The target was a protein-L-isoaspartate O-methyltransferase family protein from Mesorhizobium.

Target sequence: HEAVLEIGTGLGYQTAILAELAGHVWSVEIIEEFASHAEALLQDLGLSNVSIRVGDGSRGWPEHAPFDKILVSVAAGRAPPALLEQLKPGGRLVLPVGPELGQLLTVIDKDSAGQLKTRKIIPVRFSRLETV

Starting antibody Fv, numbered sequentially along each chain: VH: EVQLQQSGPELVQPGASVKISCKTSGYTFTNNVMHWVKQSHGKSLEWIGGIVIFFDDTSYKQSFKDKATLTVDKSSSTAYMELNSLTSEDSAVYYCATNELAYWGQGTLVTVSA VL: DILLTQSPAILSVSPGERVSFSCRASQSVSKYLHWFQQRINGSPRLLIEYASYLASGIPSRFSGSGSGTDFTLTINSVESEDIADYYCQQDSRITATFGSGTKLEIK

Here is the predicted structure of the unmutated complex.
């Protein structure tokens, strides 16, 4: 029932799980081979509520914004401004932020007034978000 | 307010060891990396290593792997760096720093006498 | 390890002048490049994080730009309190590195 943006489709396993829980999953992957694998997996599983795009995840997917939830499976130095903008009031963005040594899993909530509240949860080690 | 308070200056003989402390307050100690940085007199800054405190996981610049040992005491929010087998090349100011290098200690001068 | 080359080693300018500091990385560090100020007898002070974001409490006359391998720190109008050494630093890899520094002098 919710619109979810995923950054970092990878091989599609997390995408498949999200598709079982959400109304529609919009997923961005920068590596074309991974995106193709994920599409094949989702087709084999019969999941039709997923759209995958090859591209720069730091720019989100503005054509289908805003999103109820944004899940980022790759690390960025700072939360990308485009993703914060594409988050609905009442929405939640989850992402790892920080340098190669010292990434923190971070939750950013946007309230009804558009104000952001950031909580840093636990150190993590994710692959880095690639941008163009 | 975040504060990093380092132990005082050390005058030591060649071959000795020294242990520098860095006591922290005003932030969540375990969610951060404690970094250590060397600055020889009048020279640039050199990263020694860092410890991801939550995991007790250390990383060292290759040249310091056999020179420095980084530890933490989570109960006292204190980080330590031990330098062994000191030579005149180890004479420097040593800093601790955390929060992506936004907060720095005051520095600890180590002087290795001839 | 990624080498950060700063140029020039010394900048000598008059108060009120615009000055720029150069930092070049031997490999791409994306936007993981930060700038520090160190006054005599002081600890390093973070000025710019992630190439272009002004750190808390830093005057707006400081700005940064660049991505990848070429980065610039700019002081729009130099003040006497800006006399210091300036360092770039990258943490795009586990091993962080600092540049050699540029000393700012006021004529």
């Amino acid at each position: 029932h919710e619109a979810v943006l995923e950054i970092g489709t990878g091989l599609g396993y997390q995408t498949a799980i999200l598709a079982e829980l959400a109304g529609h999953v919009w997923s961005v992957e920068i590596i074309e081979e991974f995106a193709s694998h994920a599409e094949a997996l989702l087709q084999d599983l019969g999941l039709s509520n997923v759209s995958i795009r090859v591209g720069d995840g730091s720019r989100g997917w503005p054509e289908h914004a805003p999103f109820d939830k944004i899940l980022v499976s790759v690390a960025a130095g700072r939360a990308p401004p485009a993703l914060l903008e594409q988050l609905k009031p009442g929405g939640r963005l989850v992402l790892p932020v920080g340098p190669e040594l010292g990434q923190l899993l971070t939750v950013i909530d946007k309230d009804s007034a558009g104000q952001l509240k950031t909580r840093k949860i636990i150190p993590v080690r994710f692959s880095r978000l690639e941008t163009v | 307010e975040v504060q990093l308070q380092q132990s005082g200056p050390e005058l030591v003989q060649p071959g000795a060891s020294v242990k520098i402390s860095c006591k922290t307050s005003g932030y969540t100690f375990t969610n951060n990396v404690m970094h250590w940085v060397k600055q020889s007199h009048g020279k640039s800054l050199e990263w020694i290593g860092g410890i991801v405190i939550f995991f007790d996981d250390t990383s060292y610049k290759q040249s310091f792997k056999d020179k420095a040992t980084l530890t933490v005491d989570k109960s006292s929010s204190t980080a330590y760096m031990e330098l062994n087998s000191l030579t005149s090349e180890d004479s420097a100011v040593y800093y601790c720093a955390t929060n992506e290098l936004a907060y720095w200690g005051q520095g600890t001068l180590v002087t290795v006498s001839a | 390890d990624i080498l950060l080359t700063q140029s020039p080693a010394i900048l000598s300018v008059s108060p009120g002048e615009r000055v720029s500091f150069s930092c070049r990385a031997s490999q791409s560090v994306s936007k993981y490049l930060h700038w520090f100020q160190q006054r005599i007898n002081g600890s390093p002070r973070l000025l710019i994080e992630y190439a272009s974001y002004l750190a808390s409490g830093i005057p707006s006359r400081f700005s940064g730009s660049g991505s990848g391998t070429d980065f610039t720190l700019t002081i729009n109008s130099v003040e006497s309190e800006d006399i210091a050494d300036y360092y770039c630093q990258q943490d795009s890899r586990i091993t962080a590195t600092f540049g050699s520094g540029t000393k700012l002098e006021i004529k």

All structures and binding outcomes described here were predicted by computation, not measured.

The first candidate combined VH V52I, VH F55Y and VL Y32D. In CDR-H2, Val52 and Phe55 had rested on target Pro123, while Tyr32 in CDR-L1 had lain against target Gly77, Pro99 and Arg128, hydrogen-bonding to the Gly77 backbone. Predicted binding was essentially unchanged, so the starting design remained the reference. VH Ile52 also reached target Leu101, and VH Tyr55 hydrogen-bonded to the Pro123 backbone. VL Asp32 traded the ring's packing for a salt bridge with Arg128, and VL Tyr50 took over the bond to Gly77. Gains and losses may have cancelled.

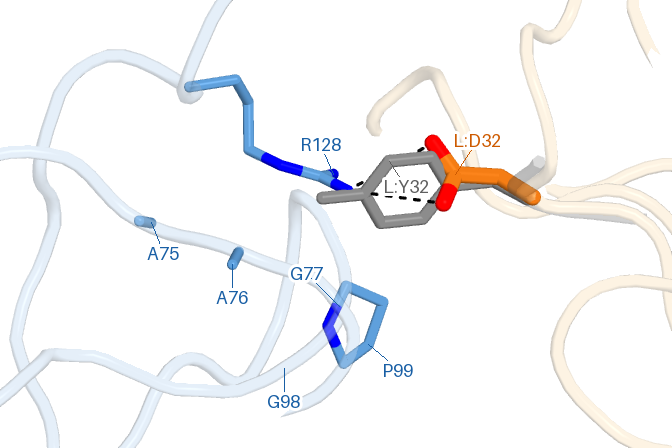
VL Y32D near target Gly77, Pro99 and Arg128, with the old side chain gray, the new one orange and target residues blue. Dashes in these pictures mark polar contacts in a single prediction; only those that persist from model to model count as bonds in the text.

VL Y53I replaced a CDR-L2 tyrosine that lay against target Arg78. The modelled interaction got weaker. Isoleucine still touched Arg78, so the contacts alone did not explain this, although an aromatic ring may suit the flat, charged end of arginine better than a branched chain does.

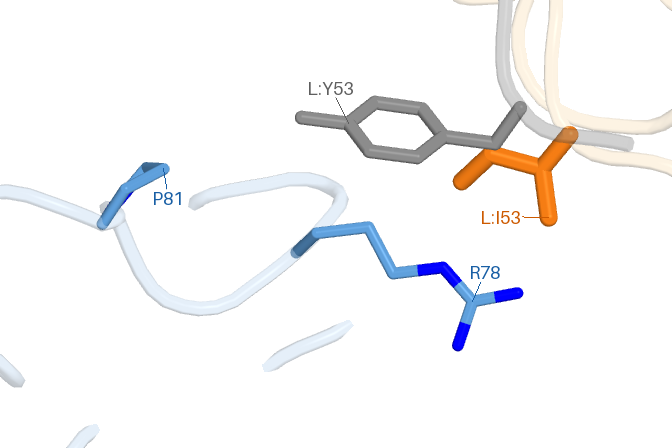
VL Y53I beside target Arg78 and Pro81.

In CDR-L3, VL S92Y changed a serine whose backbone hydrogen-bonded to target Arg128. Predicted binding improved, and this became the reference. Tyrosine kept the bond and laid its ring against the arginine, probably the source of the gain. Nearby, VL Ile94 met target Glu100, while VL Asp91 lost its backbone bond to that residue.

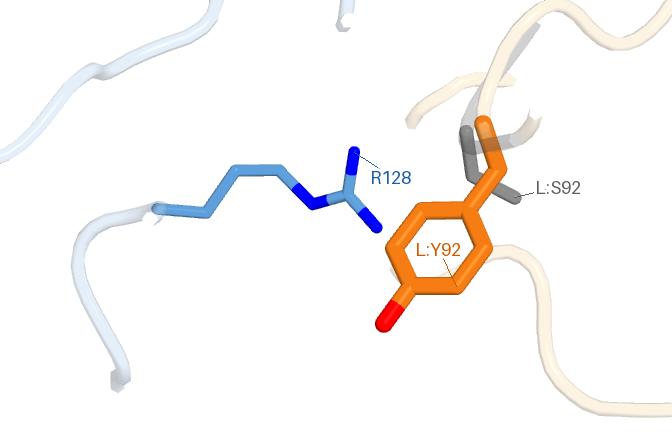
VL S92Y beside target Arg128.

Next door, VL R93K replaced an arginine that sat close to the like charge of target Arg128. The predicted effect was neutral, and the replacement was not kept. Lysine only grazed target Glu100, and relieving the apparent repulsion seemed to matter little.

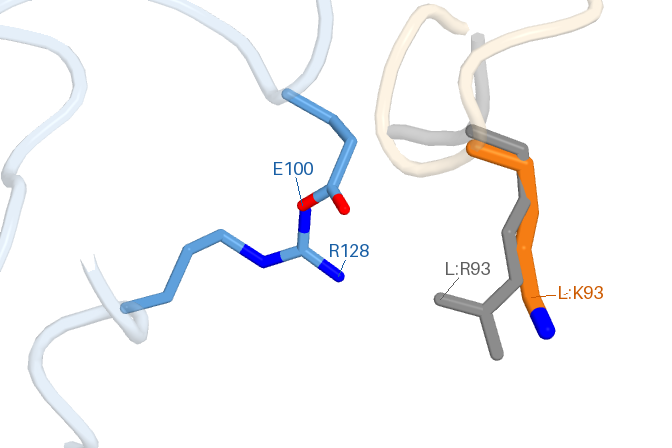
VL R93K with target Glu100 and Arg128.

VL R93K was then paired with VH F55W, at the phenylalanine resting on target Pro123. This candidate ranked better, and both replacements entered the reference. Tryptophan contacted target Ile122 and hydrogen-bonded to the Pro123 backbone. Since the lysine alone had been neutral, the gain likely came from the indole, which offers a broader surface and a hydrogen-bond donor that phenylalanine lacks.

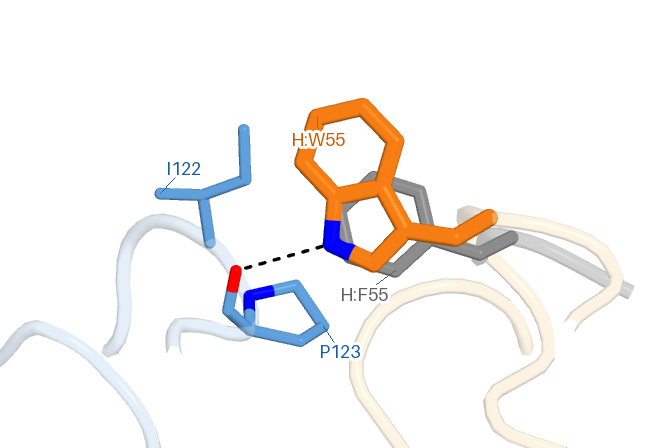
VH F55W beside target Ile122 and Pro123.

VH S59R came with VL Y92F. The CDR-H2 serine had skimmed target Leu101, and the tyrosine by now hydrogen-bonded to target Arg128 through both backbone and side chain. Predicted binding stayed about level, and the reference stood. VH Arg59 leaned on Leu101 but brought positive charge near target Arg125. VL Phe92 retained the packing and backbone bond, suggesting that the ring mattered more than its hydroxyl.

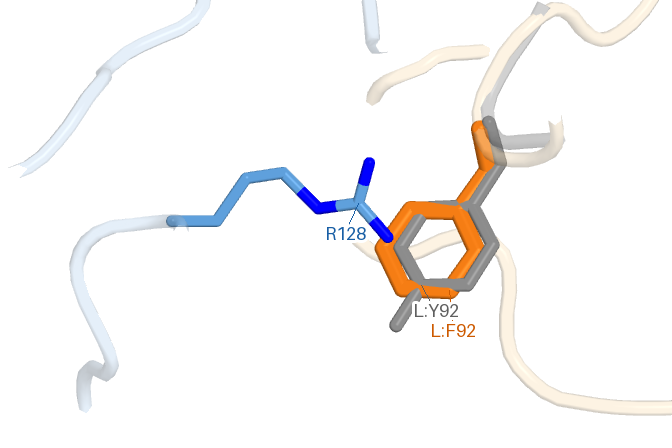
VL Y92F beside target Arg128.

VL Y50S exchanged a CDR-L2 tyrosine that covered target Gly77 and Arg78. The predicted effect was negative. Serine reached only Arg78, and a new hydrogen bond from VH Asn99 to the target Gly102 backbone did not compensate. Glycine leaves the backbone exposed, and a broad ring probably covered that surface better.

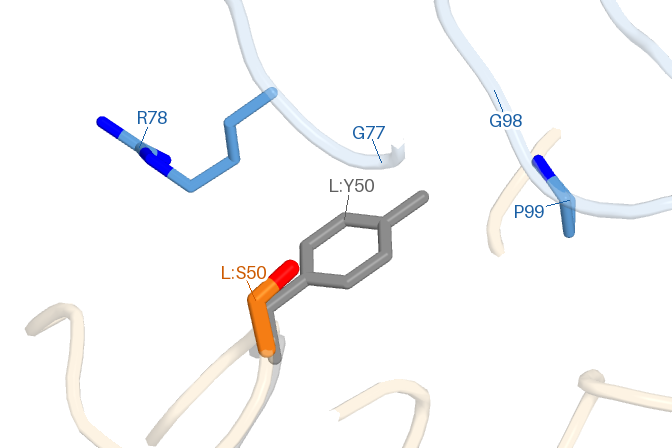
VL Y50S with target Gly77, Arg78, Gly98 and Pro99.

VL Y92D and A96Y were tried together in CDR-L3, where Tyr92 had lain on target Arg128 and Ala96 had made no lasting contact. The pair ranked worse. VL Asp92 formed a salt bridge with Arg128, and VL Tyr96 touched target Leu101 and bonded to its backbone, but VH Val52 lost its own contact with Leu101. Either removing the ring from Arg128 or crowding the leucine could have outweighed the new polar interactions.

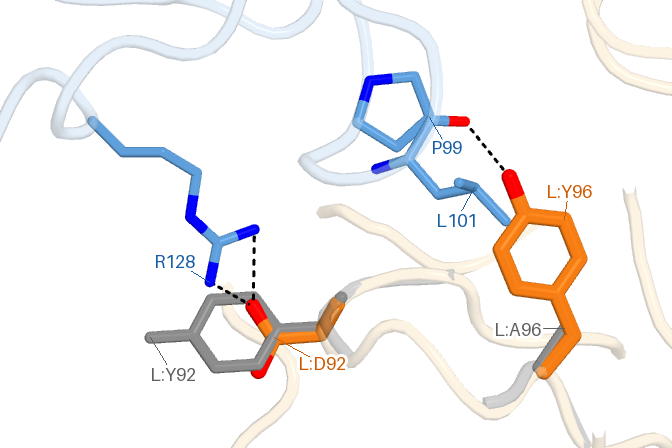
VL Y92D and A96Y with target Pro99, Leu101 and Arg128.

VH T30F, G50P and D57G altered residues in CDR-H1 and CDR-H2 that had only brushed target Pro123, Leu101 and Arg125, respectively. Predicted binding was sharply reduced. The antibody could not be placed reliably, leaving no contacts to interpret. Exchanging glycine for proline and adding a glycine elsewhere may have disturbed the shape of CDR-H2.

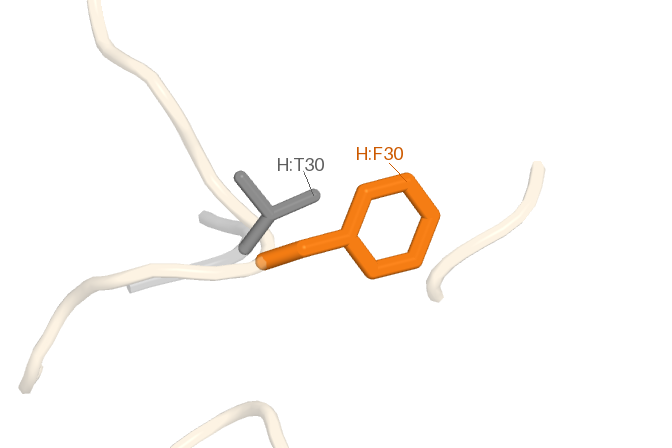
VH T30F, with no target residue near enough to be drawn.

Another candidate carried VH N31G, VL Y50N and VL Y92L. The asparagine had hydrogen-bonded to the backbone of target Lys120, VL Tyr50 had covered target Gly77 and Arg78, and VL Tyr92 had held target Arg128. The modelled interaction became much weaker. The Lys120 bond disappeared, VL Asn50 bonded to Gly77 but left Arg78, and VL Leu92 touched Arg128 without hydrogen bonds. VH Val33 and Val52 also came away from target Leu101, so the cost was probably spread across several sites.

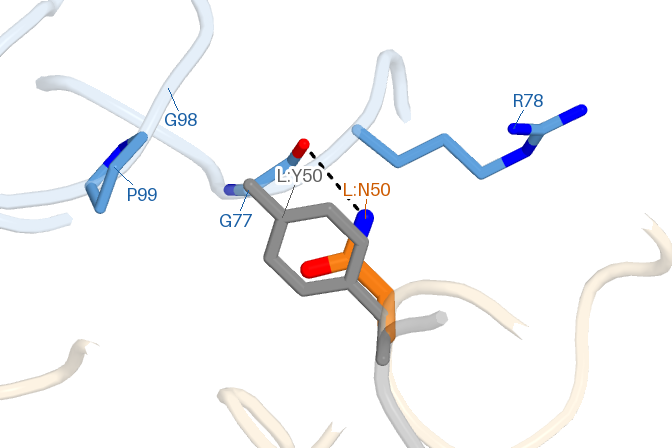
VL Y50N with target Gly77, Arg78, Gly98 and Pro99.

VH V33G and S59A both shortened side chains near target Leu101, which the CDR-H1 valine had pressed against and the serine had scarcely reached. The candidate ranked far worse, and no dependable arrangement of the complex emerged. Losing the valine's hydrophobic support was a plausible cause, though it was not tested alone.

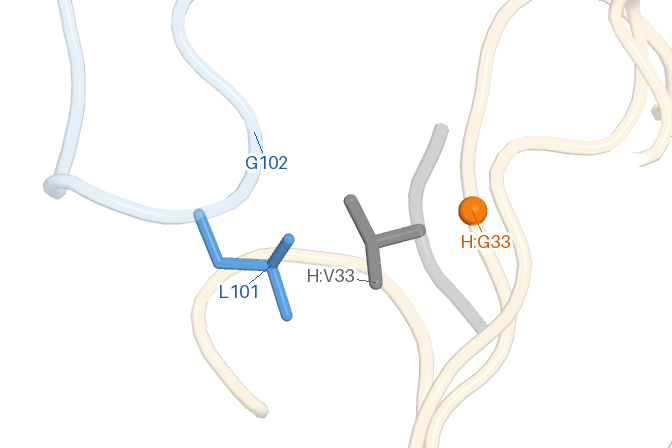
VH V33G, overlaid on the reference pose, with target Leu101 and Gly102.

VH S59N changed only that serine at the edge of target Leu101. Predicted binding hardly moved, and serine was retained. Asparagine made fuller contact with the leucine, but extra packing from this position apparently added little.

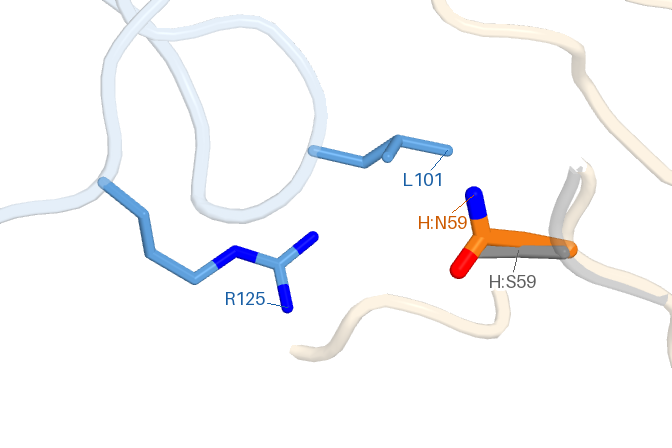
VH S59N with target Leu101 and Arg125.

VH F54R was combined with VL Y32P and Y92F. VH Phe54 had sat on target Ile122 and Pro123, VL Tyr32 had spanned target Gly77, Pro99 and Arg128, and VL Tyr92 had flanked that arginine. The predicted effect was strongly negative, with no trustworthy placement of the antibody. Because VL Phe92 had been tolerated earlier, suspicion fell on putting a charge against a hydrophobic patch, putting proline into CDR-L1, or both.

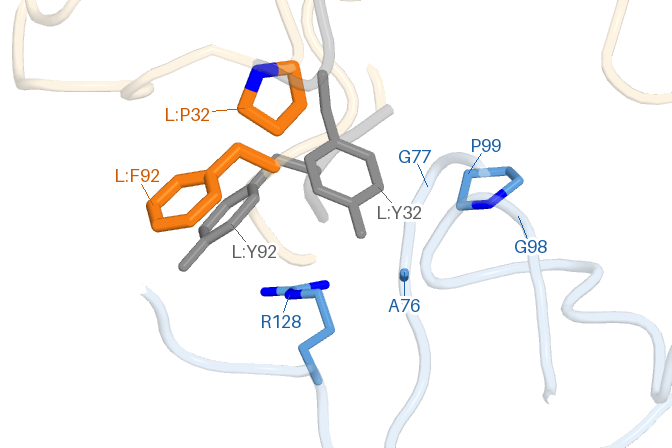
VL Y32P and Y92F, overlaid on the reference pose, near target Gly77, Pro99 and Arg128.

Then came VH N31D with VL K93R and I94M. The asparagine had bonded to the target Lys120 backbone, the lysine had grazed target Glu100, and the isoleucine had contacted target Glu100 and Leu101. Predicted binding was reduced. VL Met94 kept those contacts and added target Arg125, VL Arg93 made only glancing contacts, and VH Asp31 lost the Lys120 bond. That loss or the new negative charge may have contributed, but the replacements could not be separated.

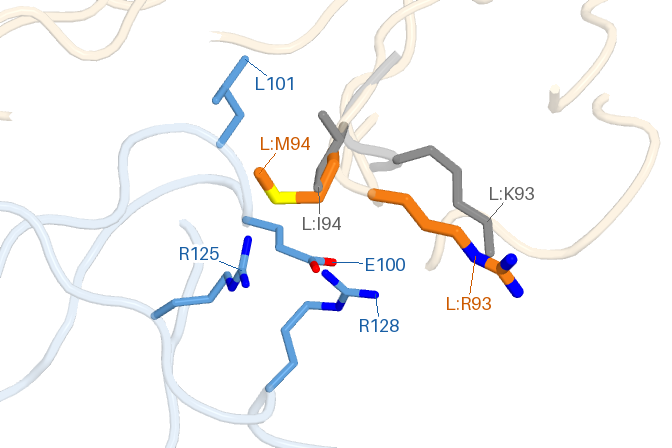
VL I94M and K93R with target Glu100, Leu101, Arg125 and Arg128.

VH E100L and VL Y32W changed residues around target Pro99. The CDR-H3 glutamate had rested on it, as had the tyrosine, which also engaged target Gly77 and Arg128. This pair ranked much worse. Leucine still met Pro99, and tryptophan spread onto target Ala76 and Gly98 but lacked the hydrogen bond to Gly77. Wider coverage perhaps could not replace that bond, or the glutamate had a role that its contacts did not reveal.

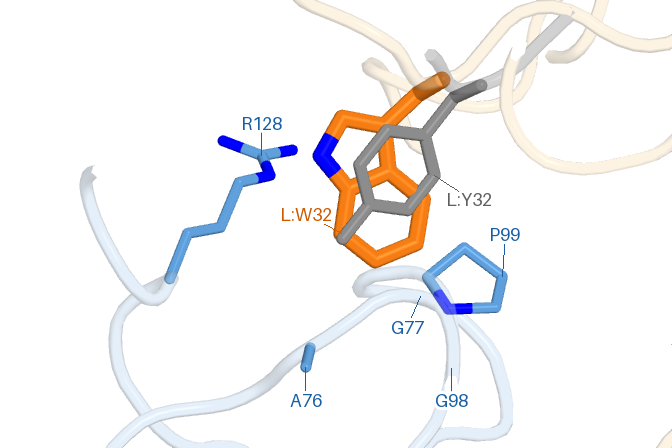
VL Y32W with target Ala76, Gly77, Gly98, Pro99 and Arg128.

VH S59T and VL K93P replaced residues in marginal contact with target Leu101 and Glu100, respectively. Predicted binding was greatly reduced, and the geometry of the complex was left uncertain. VH position 59 had accepted asparagine and arginine, so the likelier culprit was proline constraining the CDR-L3 backbone beside VL Tyr92.

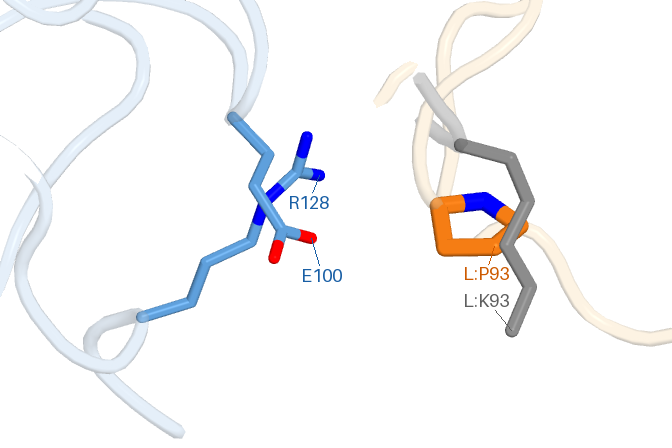
VL K93P with target Glu100 and Arg128.

VH N31L, D57E and N99L sampled all three VH loops. VH Asn31 had bonded to the target Lys120 backbone, while VH Asp57 and Asn99 had only faint contact with target Arg125 and Lys120, respectively. The modelled interaction got stronger, and all three joined the reference. VH Glu57 formed a salt bridge with Arg125, as aspartate had in the starting design. VH Leu31 lay loosely along target Leu104 and Lys120 to Pro123, and VH Leu99 had no persistent partner. VH Trp55 gave up its backbone bond but gained packing against target Val124 and Arg125. Glutamate's longer reach was an attractive explanation, though no candidate isolated it.

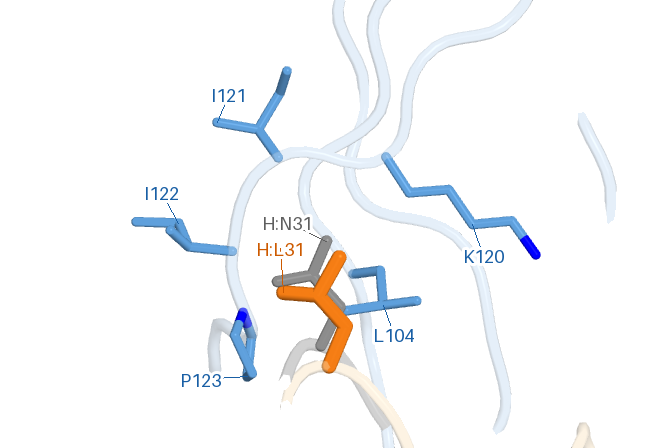
VH N31L with target Leu104, Lys120, Ile121, Ile122 and Pro123.

This was the best design overall and ranked far better than the start. It carried VH N31L, F55W, D57E and N99L with VL S92Y and R93K, and its interface was predicted with confidence.

Final sequence: VH: EVQLQQSGPELVQPGASVKISCKTSGYTFTLNVMHWVKQSHGKSLEWIGGIVIFWDETSYKQSFKDKATLTVDKSSSTAYMELNSLTSEDSAVYYCATLELAYWGQGTLVTVSA VL: DILLTQSPAILSVSPGERVSFSCRASQSVSKYLHWFQQRINGSPRLLIEYASYLASGIPSRFSGSGSGTDFTLTINSVESEDIADYYCQQDYKITATFGSGTKLEIK

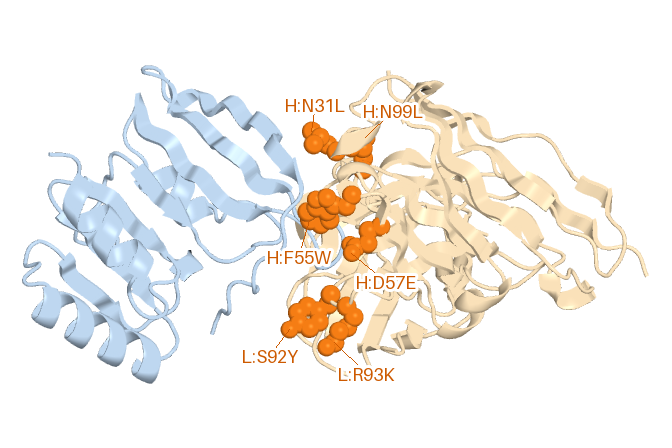
The whole final complex, with the target pale blue, the binder pale orange and side chains that differ from the start as orange spheres.

Taken together, the predictions favored aromatic rings against the target's arginines and exposed backbone: VL Tyr50 and Tyr53 at Arg78, tyrosine or phenylalanine at VL position 92 against Arg128, and VL Tyr32 over Gly77 and Pro99. They favored a hydrophobic surround for target Leu101, supplied by VH Val33, Trp47 and Val52 with VL Ile94, and large rings at VH positions 54 and 55, particularly tryptophan at 55, along target Ile122 to Arg125. Acidic side chains complemented this packing, with VL Glu49 at target Arg78 and VH Glu57 at target Arg125.

VH position 59 and VL position 93 allowed some variation with little predicted gain. The changes to avoid, mostly inferred from combined replacements, were prolines in the binding loops, smaller or non-aromatic residues in place of the contacting rings, and loss of packing around target Leu101. An added salt bridge or a wider footprint did not reliably improve predicted binding when an existing ring contact or hydrogen bond was given up for it.